Substitutions in an antibody Fv designed against a Persephonella gamma-glutamylcyclotransferase family protein

A surface that mixes hydrophobic side chains with acidic and basic ones poses a double problem: a binder must cover the nonpolar patches while leaving each nearby charge paired or solvated. The target, a gamma-glutamylcyclotransferase family protein from Persephonella, presented such a site, formed largely from loops.

Target sequence: MTDHLFVYGTLKRGYRLHHYLKNSRFVSEGFVKGYRMYLVSWYPAVVKGDGIVYGEVYKIDERTLKIIDRVEDEGSLYVREIENVETEKGIIPCYIYIYRGKVEGLKEIKSGRF

Starting Fv: VH: QVQLVQSGAEVKKPGSSVKVSCKASGGTFSDYPYSWVRQAPGQGLEWMGWIVPIVNVTNYAQKFQGRVIITADESSNTAYMELNSLKSEDTAVYYCAKEPDYDGASIREQLGLGLGIWGQGTMVTVSS VL: DIVLTQTPLSLPVSLGDQASISCRSSQSLLDEFGNTFLHWYLQKPGQSPKLLIYKVSNRASGVPDRFSGSGSGTDFTLKISRVEAEDLGVYFCSQSDLGIIYTFGAGTKLELK

Predicted structure:
């Protein structure tokens, strides 16, 4: 269990889904190792792999988490897991959404930054 | 709603190149893919590729790999398609297009919507 | 590579007729998440294509309810319950694997008898 969310895509500050975090507190930028990032059309997707993914950490409540589970199609297109995110404030256990589909034929974002 | 406005018609010689612009207005530019689709006179539609401007990532149809360059300029909200080594078979209307802006409740509802927004098209004529 | 085959290639009608257009895919378009990214477009003479139906059966914004789509797997149908003059033109089926790659059928011309 955690009350932190790591976002690496369209939920970040300045992106079109960020409004789902309007009542959440920005904590820090951060990164997670052991993931590679791909594009599913315009939407970023991370899967287990030999890479680093960069993003933002937010403190969220249960209501926000339920909304974002629905937005991310949790249990189908994406799955929510807990990972240790490295930040300048130390390691923070965060929820992260991981893509469940195949990545063959998808374009990789090798920088790990969306 | 997003509108896509393309550059004007062009007449080109075989062996030359053409660069068509597509200016987006009335929506978010950088985190959407912008596709290019062409149509030869009396023929069907042929997808050429897309770009996602915010990450500067392109995906090209195999037929055009090596001849097409798709770029974007975030400061002007403009995507570009350049087609090199033109042949008479490249005479076509070139469209830019994108999936509609969709602010649905889940990502499943927002992906794979088809190309809902089209520019007006740019006629490119390749003749000797 | 996915091939979309439309039939008929030409469909002469009278105004008020029901029209039916078929699109067959060389392989199933049903993905592991239950999605089918099969779409229909109308291109009127001198105009850009217009999205009519996305994901088999969903009407795009502003599309009249006389247009309906159906089908599954490899076989798909677009129906127009009462053809109007504004419906004349070329209809394309298309598939888009999550918006990654786009493929179009050859088109079906809906024209007056």
């Amino acid at each position: 269990m955690t009350d932190h969310l790591f976002v690496y895509g369209t939920l970040k500050r300045g992106y079109r889904l960020h409004h789902y975090l309007k009542n959440s507190r920005f904590v820090s930028e951060g990164f997670v190792k052991g993931y590679r990032m791909y594009l599913v059309s315009w939407y970023p997707a991370v899967v287990k792999g030999d890479g680093i993914v960069y993003g933002e950490v937010y403190k969220i409540d249960e209501r926000t988490l339920k909304i974002i589970d629905r937005v991310e199609d949790e249990g189908s297109l994406y799955v929510r897991e807990i990972e240790n995110v490295e930040t300048e404030k130390g390691i923070i256990p965060c929820y992260i959404y991981i893509y469940r589909g195949k990545v063959e034929g998808l374009k990789e974002i090798k920088s790990g930054r969306f | 709603q997003v509108q896509l406005v393309q550059s004007g018609a062009e007449v080109k010689k075989p062996g030359s190149s053409v660069k068509v612009s597509c200016k987006a207005s009335g929506g978010t530019f950088s985190d959407y893919p912008y596709s290019w689709v062409r149509q030869a006179p009396g023929q069907g539609l042929e997808w050429m590729g897309w770009i996602v401007p915010i990450v500067n990532v392109t995906n090209y149809a195999q037929k055009f790999q090596g001849r097409v360059i798709i770029t974007a300029d975030e400061s002007s909200n403009t995507a570009y398609m350049e087609l090199n080594s033109l042949k008479s078979e490249d005479t076509a209307v070139y469209y830019c297009a994108k999936e509609p802006d969709y602010d649905g409740a889940s990502i499943r509802e927002q992906l794979g919507l088809g190309l809902g927004i089209w520019g007006q098209g740019t006629m490119v004529t390749v003749s000797s | 590579d996915i091939v979309l085959t439309q039939t008929p290639l030409s469909l002469p009608v009278s105004l008020g007729d029901q029209a039916s257009i078929s699109c067959r895919s060389s392989q199933s378009l049903l993905d592991e998440f239950g999605n089918t990214f099969l779409h229909w477009y109308l291109q009127k003479p001198g105009q850009s294509p217009k999205l009519l139906i996305y994901k088999v059966s969903n009407r795009a914004s502003g599309v009249p309810d006389r247009f309906s789509g159906s089908g599954s797997g490899t076989d798909f149908t677009l129906k127009i319950s009462r053809v109007e003059a504004e419906d004349l033109g070329v209809y394309f089926c298309s598939q888009s694997d999550l918006g990654i790659i786009y493929t179009f059928g050859a088109g079906t011309k809906l024209e007056l008898k």

Binder residues are labelled heavy or light, and numbering runs sequentially along each chain rather than by an antibody scheme. All structures and binding changes were computed, and none was measured.

(1) With light N35L, predicted binding went up, and the mutant became the best design so far. Neither asparagine nor leucine at this CDR-L1 position kept a steady contact with the target, and heavy Q110 lost its hydrogen bond to target R16. The contacts did not explain the gain.

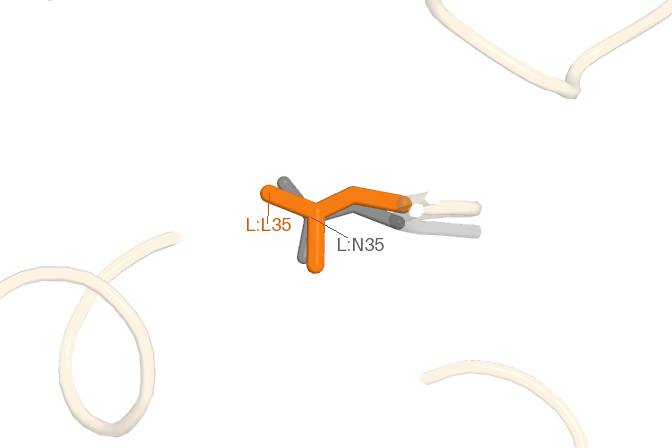
Light N35L, with the old side chain gray and the new one orange; target residues, blue in other close-ups, are too distant to be drawn. Here and below, any dashes link polar atoms that lie close in one sampled model; only those that persist from model to model count as bonds in the text.

(2) Heavy V55F yielded a looser predicted binder and was discarded. In CDR-H2, valine had rested against target F114, whereas phenylalanine also reached target L39 and I109. Wider contact brought no benefit, possibly because the ring fitted this hydrophobic patch less comfortably than a compact side chain.

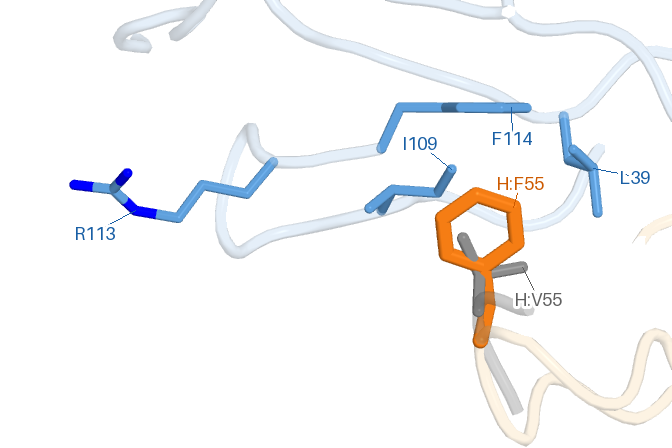
Heavy V55F with target L39, I109, R113 and F114.

(3) The heavy S106A mutant was predicted to bind worse and was dropped. The CDR-H3 serine had lain against target V71, but alanine only grazed target R70 and D73. The pose shifted: heavy I107 gained packing against target V71, while the heavy T58 backbone lost its hydrogen bond to target K107 and light F33 left target R100. Serine may therefore have helped to seat the Fv as a whole.

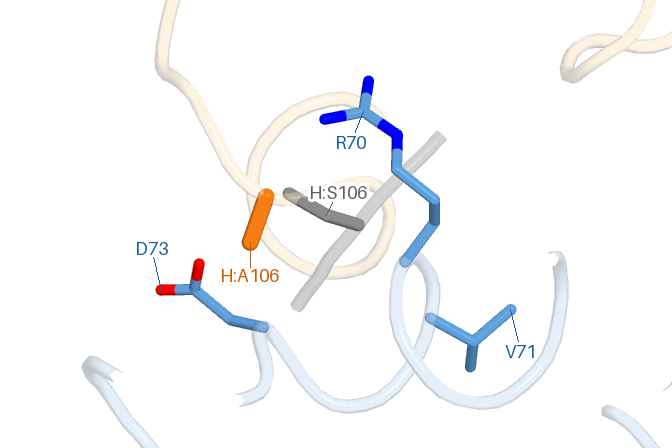
Heavy S106A with target R70, V71 and D73.

(4) With heavy Y32I/heavy R108G/light E32R in place, modelled binding fell sharply, and none was kept. Heavy Y32 had contacted target R16, heavy R108 had formed a salt bridge with target D73, and light E32 had hydrogen-bonded to the target K102 backbone. The mutant could not be placed reliably on the target, and the loss could not be assigned to any one substitution.

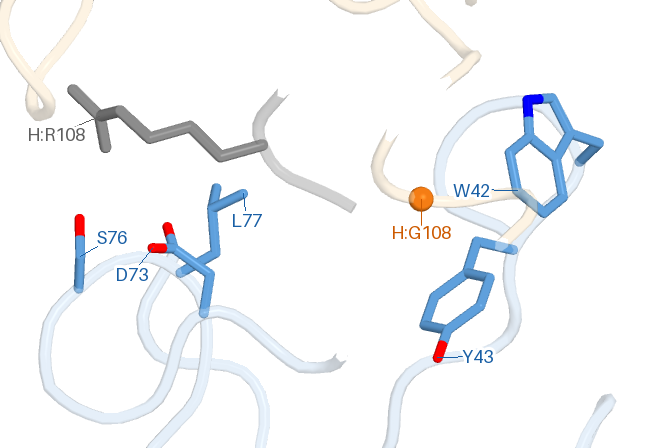
Heavy R108G, with the mutant laid onto the earlier pose, beside target W42, Y43, D73, S76 and L77.

(5) Under heavy I107V, computed affinity hardly moved, so isoleucine stayed. Valine at this CDR-H3 position gave up contact with target W42 and E72 but preserved packing against target Y43 and the main-chain hydrogen bond with target V71. Heavy Q110 gained packing and a hydrogen bond with target Y43, which may have compensated.

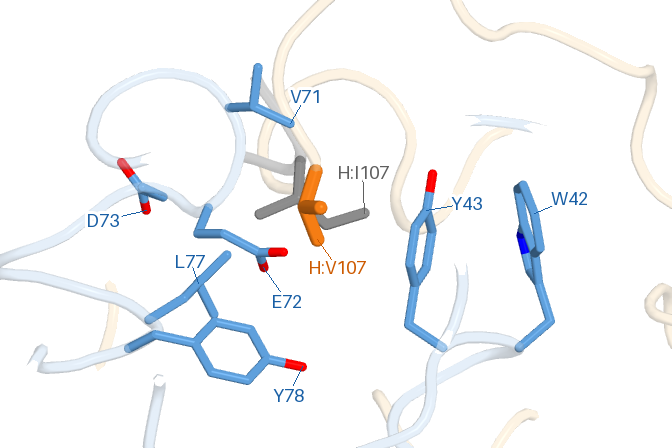
Heavy I107V with nearby target residues, including W42, Y43, V71 and E72.

(6) Heavy Q110R rendered the Fv a weaker predicted binder and was rejected. The CDR-H3 glutamine had leaned on target W42, whereas arginine found no lasting partner and the Fv adopted a different pose. A longer, positively charged side chain may have been hard to accommodate in the original arrangement.

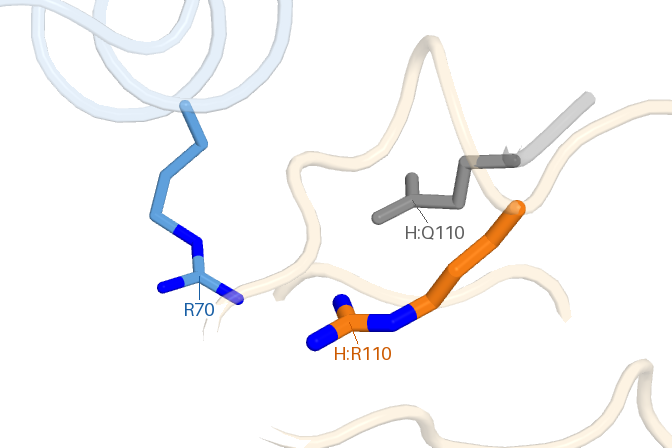
Heavy Q110R, with the old binder laid onto the new pose, beside target R70.

(7) With heavy Y32T/heavy V55H/light L98W, predicted binding went down steeply, and the best design so far was unchanged. The original residues had contacted target R16, F114 and V40, respectively, but no trustworthy pose emerged for the mutant. Lost aromatic surface, added polarity and added bulk were all possible causes that this mutant could not separate.

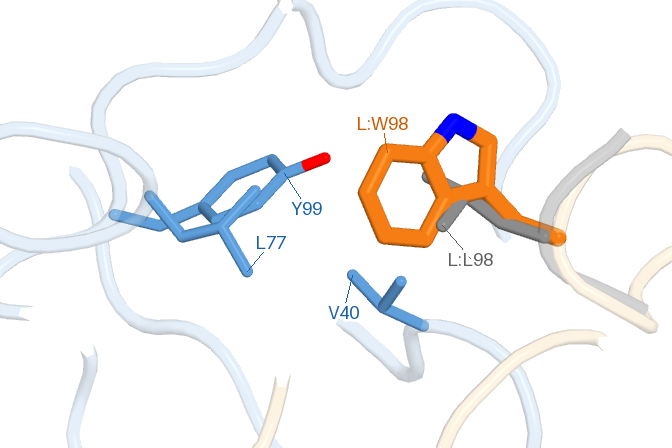
Light L98W with target V40, L77 and Y99.

(8) Light F33H yielded a tighter predicted binder and was carried forward with light N35L. In CDR-L1, phenylalanine had spread over target S76, L77, R100 and G101. Histidine contacted target L77 and Y99 and hydrogen-bonded to the latter, while light E32 came to rest against target G101. The imidazole probably suited this partly polar patch by offering both a flat ring and a hydrogen-bonding nitrogen.

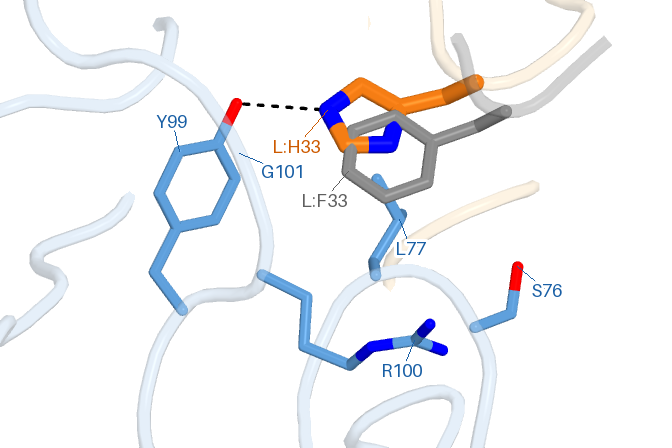
Light F33H with target S76, L77, Y99, R100 and G101.

(9) The heavy R108S mutant was predicted to bind far worse and was dropped. The CDR-H3 arginine had lain along target D73 and L77, forming a salt bridge to the aspartate and a hydrogen bond to target S76. The new serine and heavy S106 both hydrogen-bonded to target D73, heavy I107 reached target L77, and the light L98 backbone bonded to target S41. These gains fell well short, suggesting that neutral hydrogen bonds could not replace the charge and reach of arginine.

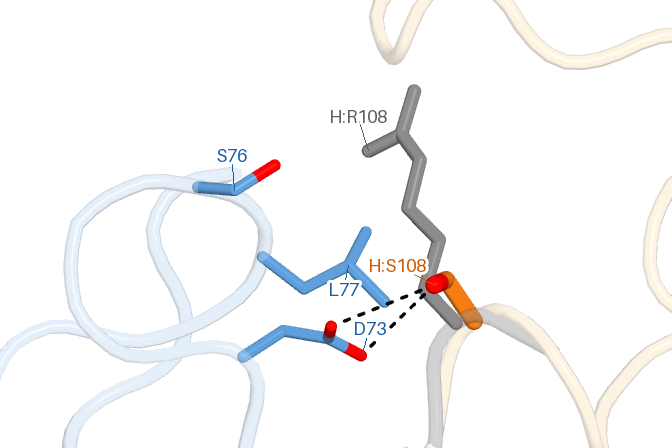
Heavy R108S with target D73, S76 and L77.

(10) With heavy D31Y/heavy N59K/light I100M in place, modelled binding rose, and all three entered the best design so far. In CDR-H1, aspartate had touched only target F114; tyrosine also covered target T10, Y15 and R16 and hydrogen-bonded to that arginine's backbone, although heavy Y32 lost its packing there. Heavy K59 contacted target K107, as asparagine had. In CDR-L3, methionine kept the contact with target S41 and added target W42. Broader packing plausibly helped, but this mutant isolated no single substitution.

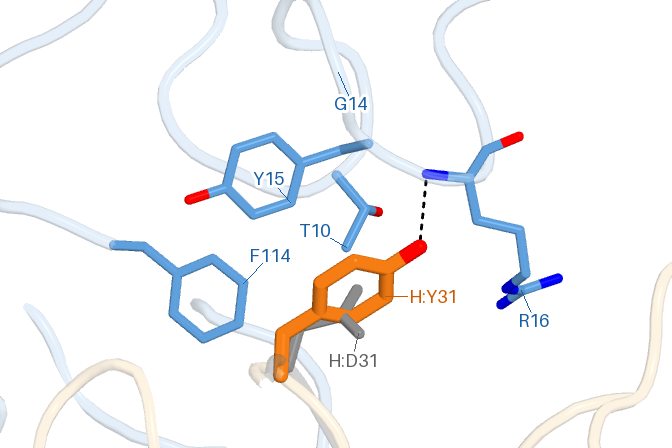
Heavy D31Y with target T10, G14, Y15, R16 and F114.

(11) Under the reversion heavy K59N, computed affinity was essentially unmoved, and lysine was retained. Both CDR-H2 residues lay against target K107, although the reversion cost heavy T58 its backbone hydrogen bond to that residue. The preceding gain thus probably came from heavy D31Y, light I100M or both.

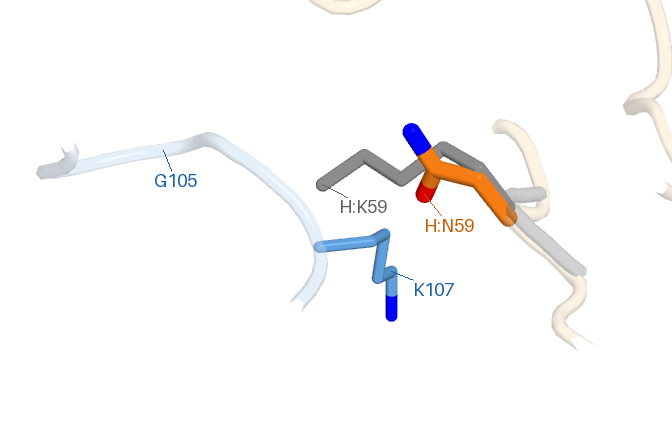
Heavy K59N with target G105 and K107.

(12) Heavy I54N rendered the Fv neither clearly stronger nor weaker in predicted binding and was not adopted. The CDR-H2 isoleucine had sat against target Y15, while asparagine merely brushed target Y15 and F114. This hydrophobic contact apparently contributed little, perhaps because heavy Y31 also covered target Y15.

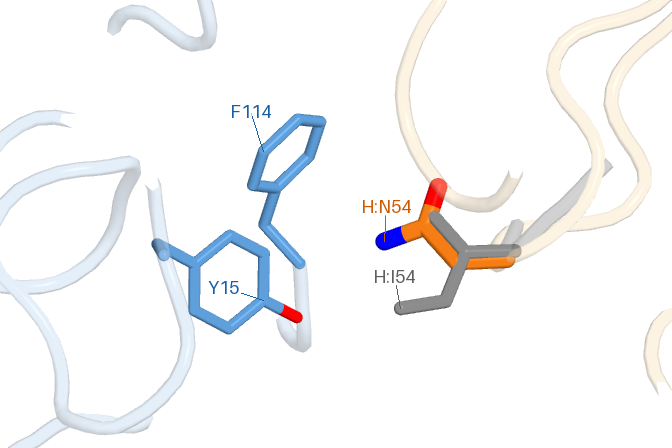
Heavy I54N with target Y15 and F114.

(13) With light L98K, predicted binding went down, so leucine remained. The CDR-L3 lysine preserved the contact with target V40 and the main-chain hydrogen bond with target S41, and added a hydrogen bond to target Y99. Elsewhere, heavy L111 met target L77 and light E32 parted from target G101. The cost of partly burying a charge beside a valine may have outweighed the new bond.

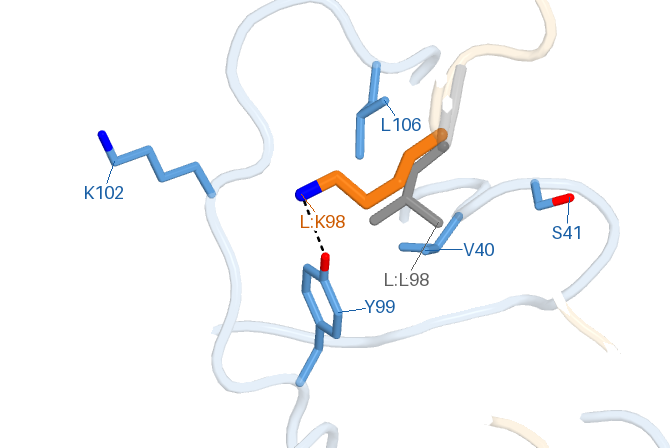
Light L98K with target V40, S41, Y99, K102 and L106.

(14) Heavy Y31E yielded a binder predicted to be about equivalent to the best design so far, and tyrosine was kept. Glutamate lost target T10 and F114 but still contacted target Y15 and R16 and bonded to the latter's backbone, while heavy Y32 regained its packing against target R16. The shared contacts may have mattered more than the ring, or the restored packing may have offset its loss.

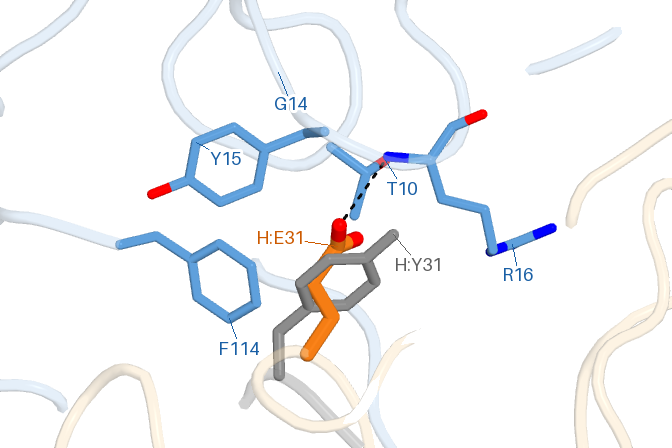
Heavy Y31E with target T10, G14, Y15, R16 and F114.

The best design overall was mutant 10, carrying heavy D31Y/N59K and light F33H/N35L/I100M. It was predicted to bind far better than the starting Fv, and its interface was modelled with confidence.

Final Fv: VH: QVQLVQSGAEVKKPGSSVKVSCKASGGTFSYYPYSWVRQAPGQGLEWMGWIVPIVNVTKYAQKFQGRVIITADESSNTAYMELNSLKSEDTAVYYCAKEPDYDGASIREQLGLGLGIWGQGTMVTVSS VL: DIVLTQTPLSLPVSLGDQASISCRSSQSLLDEHGLTFLHWYLQKPGQSPKLLIYKVSNRASGVPDRFSGSGSGTDFTLKISRVEAEDLGVYFCSQSDLGMIYTFGAGTKLELK

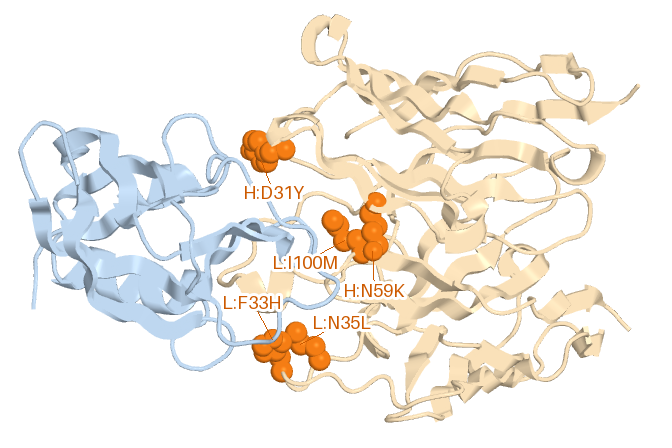
The final complex, with the target pale blue, the binder pale orange and side chains that differ from the start shown as orange spheres.

Among single positions, the predictions most strongly favored arginine at heavy 108, paired with target D73. In the same loop they preferred serine to alanine at heavy 106 and glutamine to arginine at heavy 110, while heavy 107 accepted isoleucine or valine with its backbone bonded to target V71. They favored aliphatic residues at hydrophobic patches, namely valine at heavy 55 against target F114 and leucine at light 98 against target V40, and a hydrogen-bonding histidine at light 33 beside target Y99. Tyrosine or glutamate at heavy 31, reaching the target R16 backbone, did well in combination with methionine at light 100, and leucine at light 35 helped for no evident reason. Heavy 54 and 59 tolerated asparagine. The changes to avoid, by these predictions, were removing the heavy 108 salt bridge, placing a bulky ring at heavy 55 and putting a positive charge at light 98, even where new contacts appeared in return.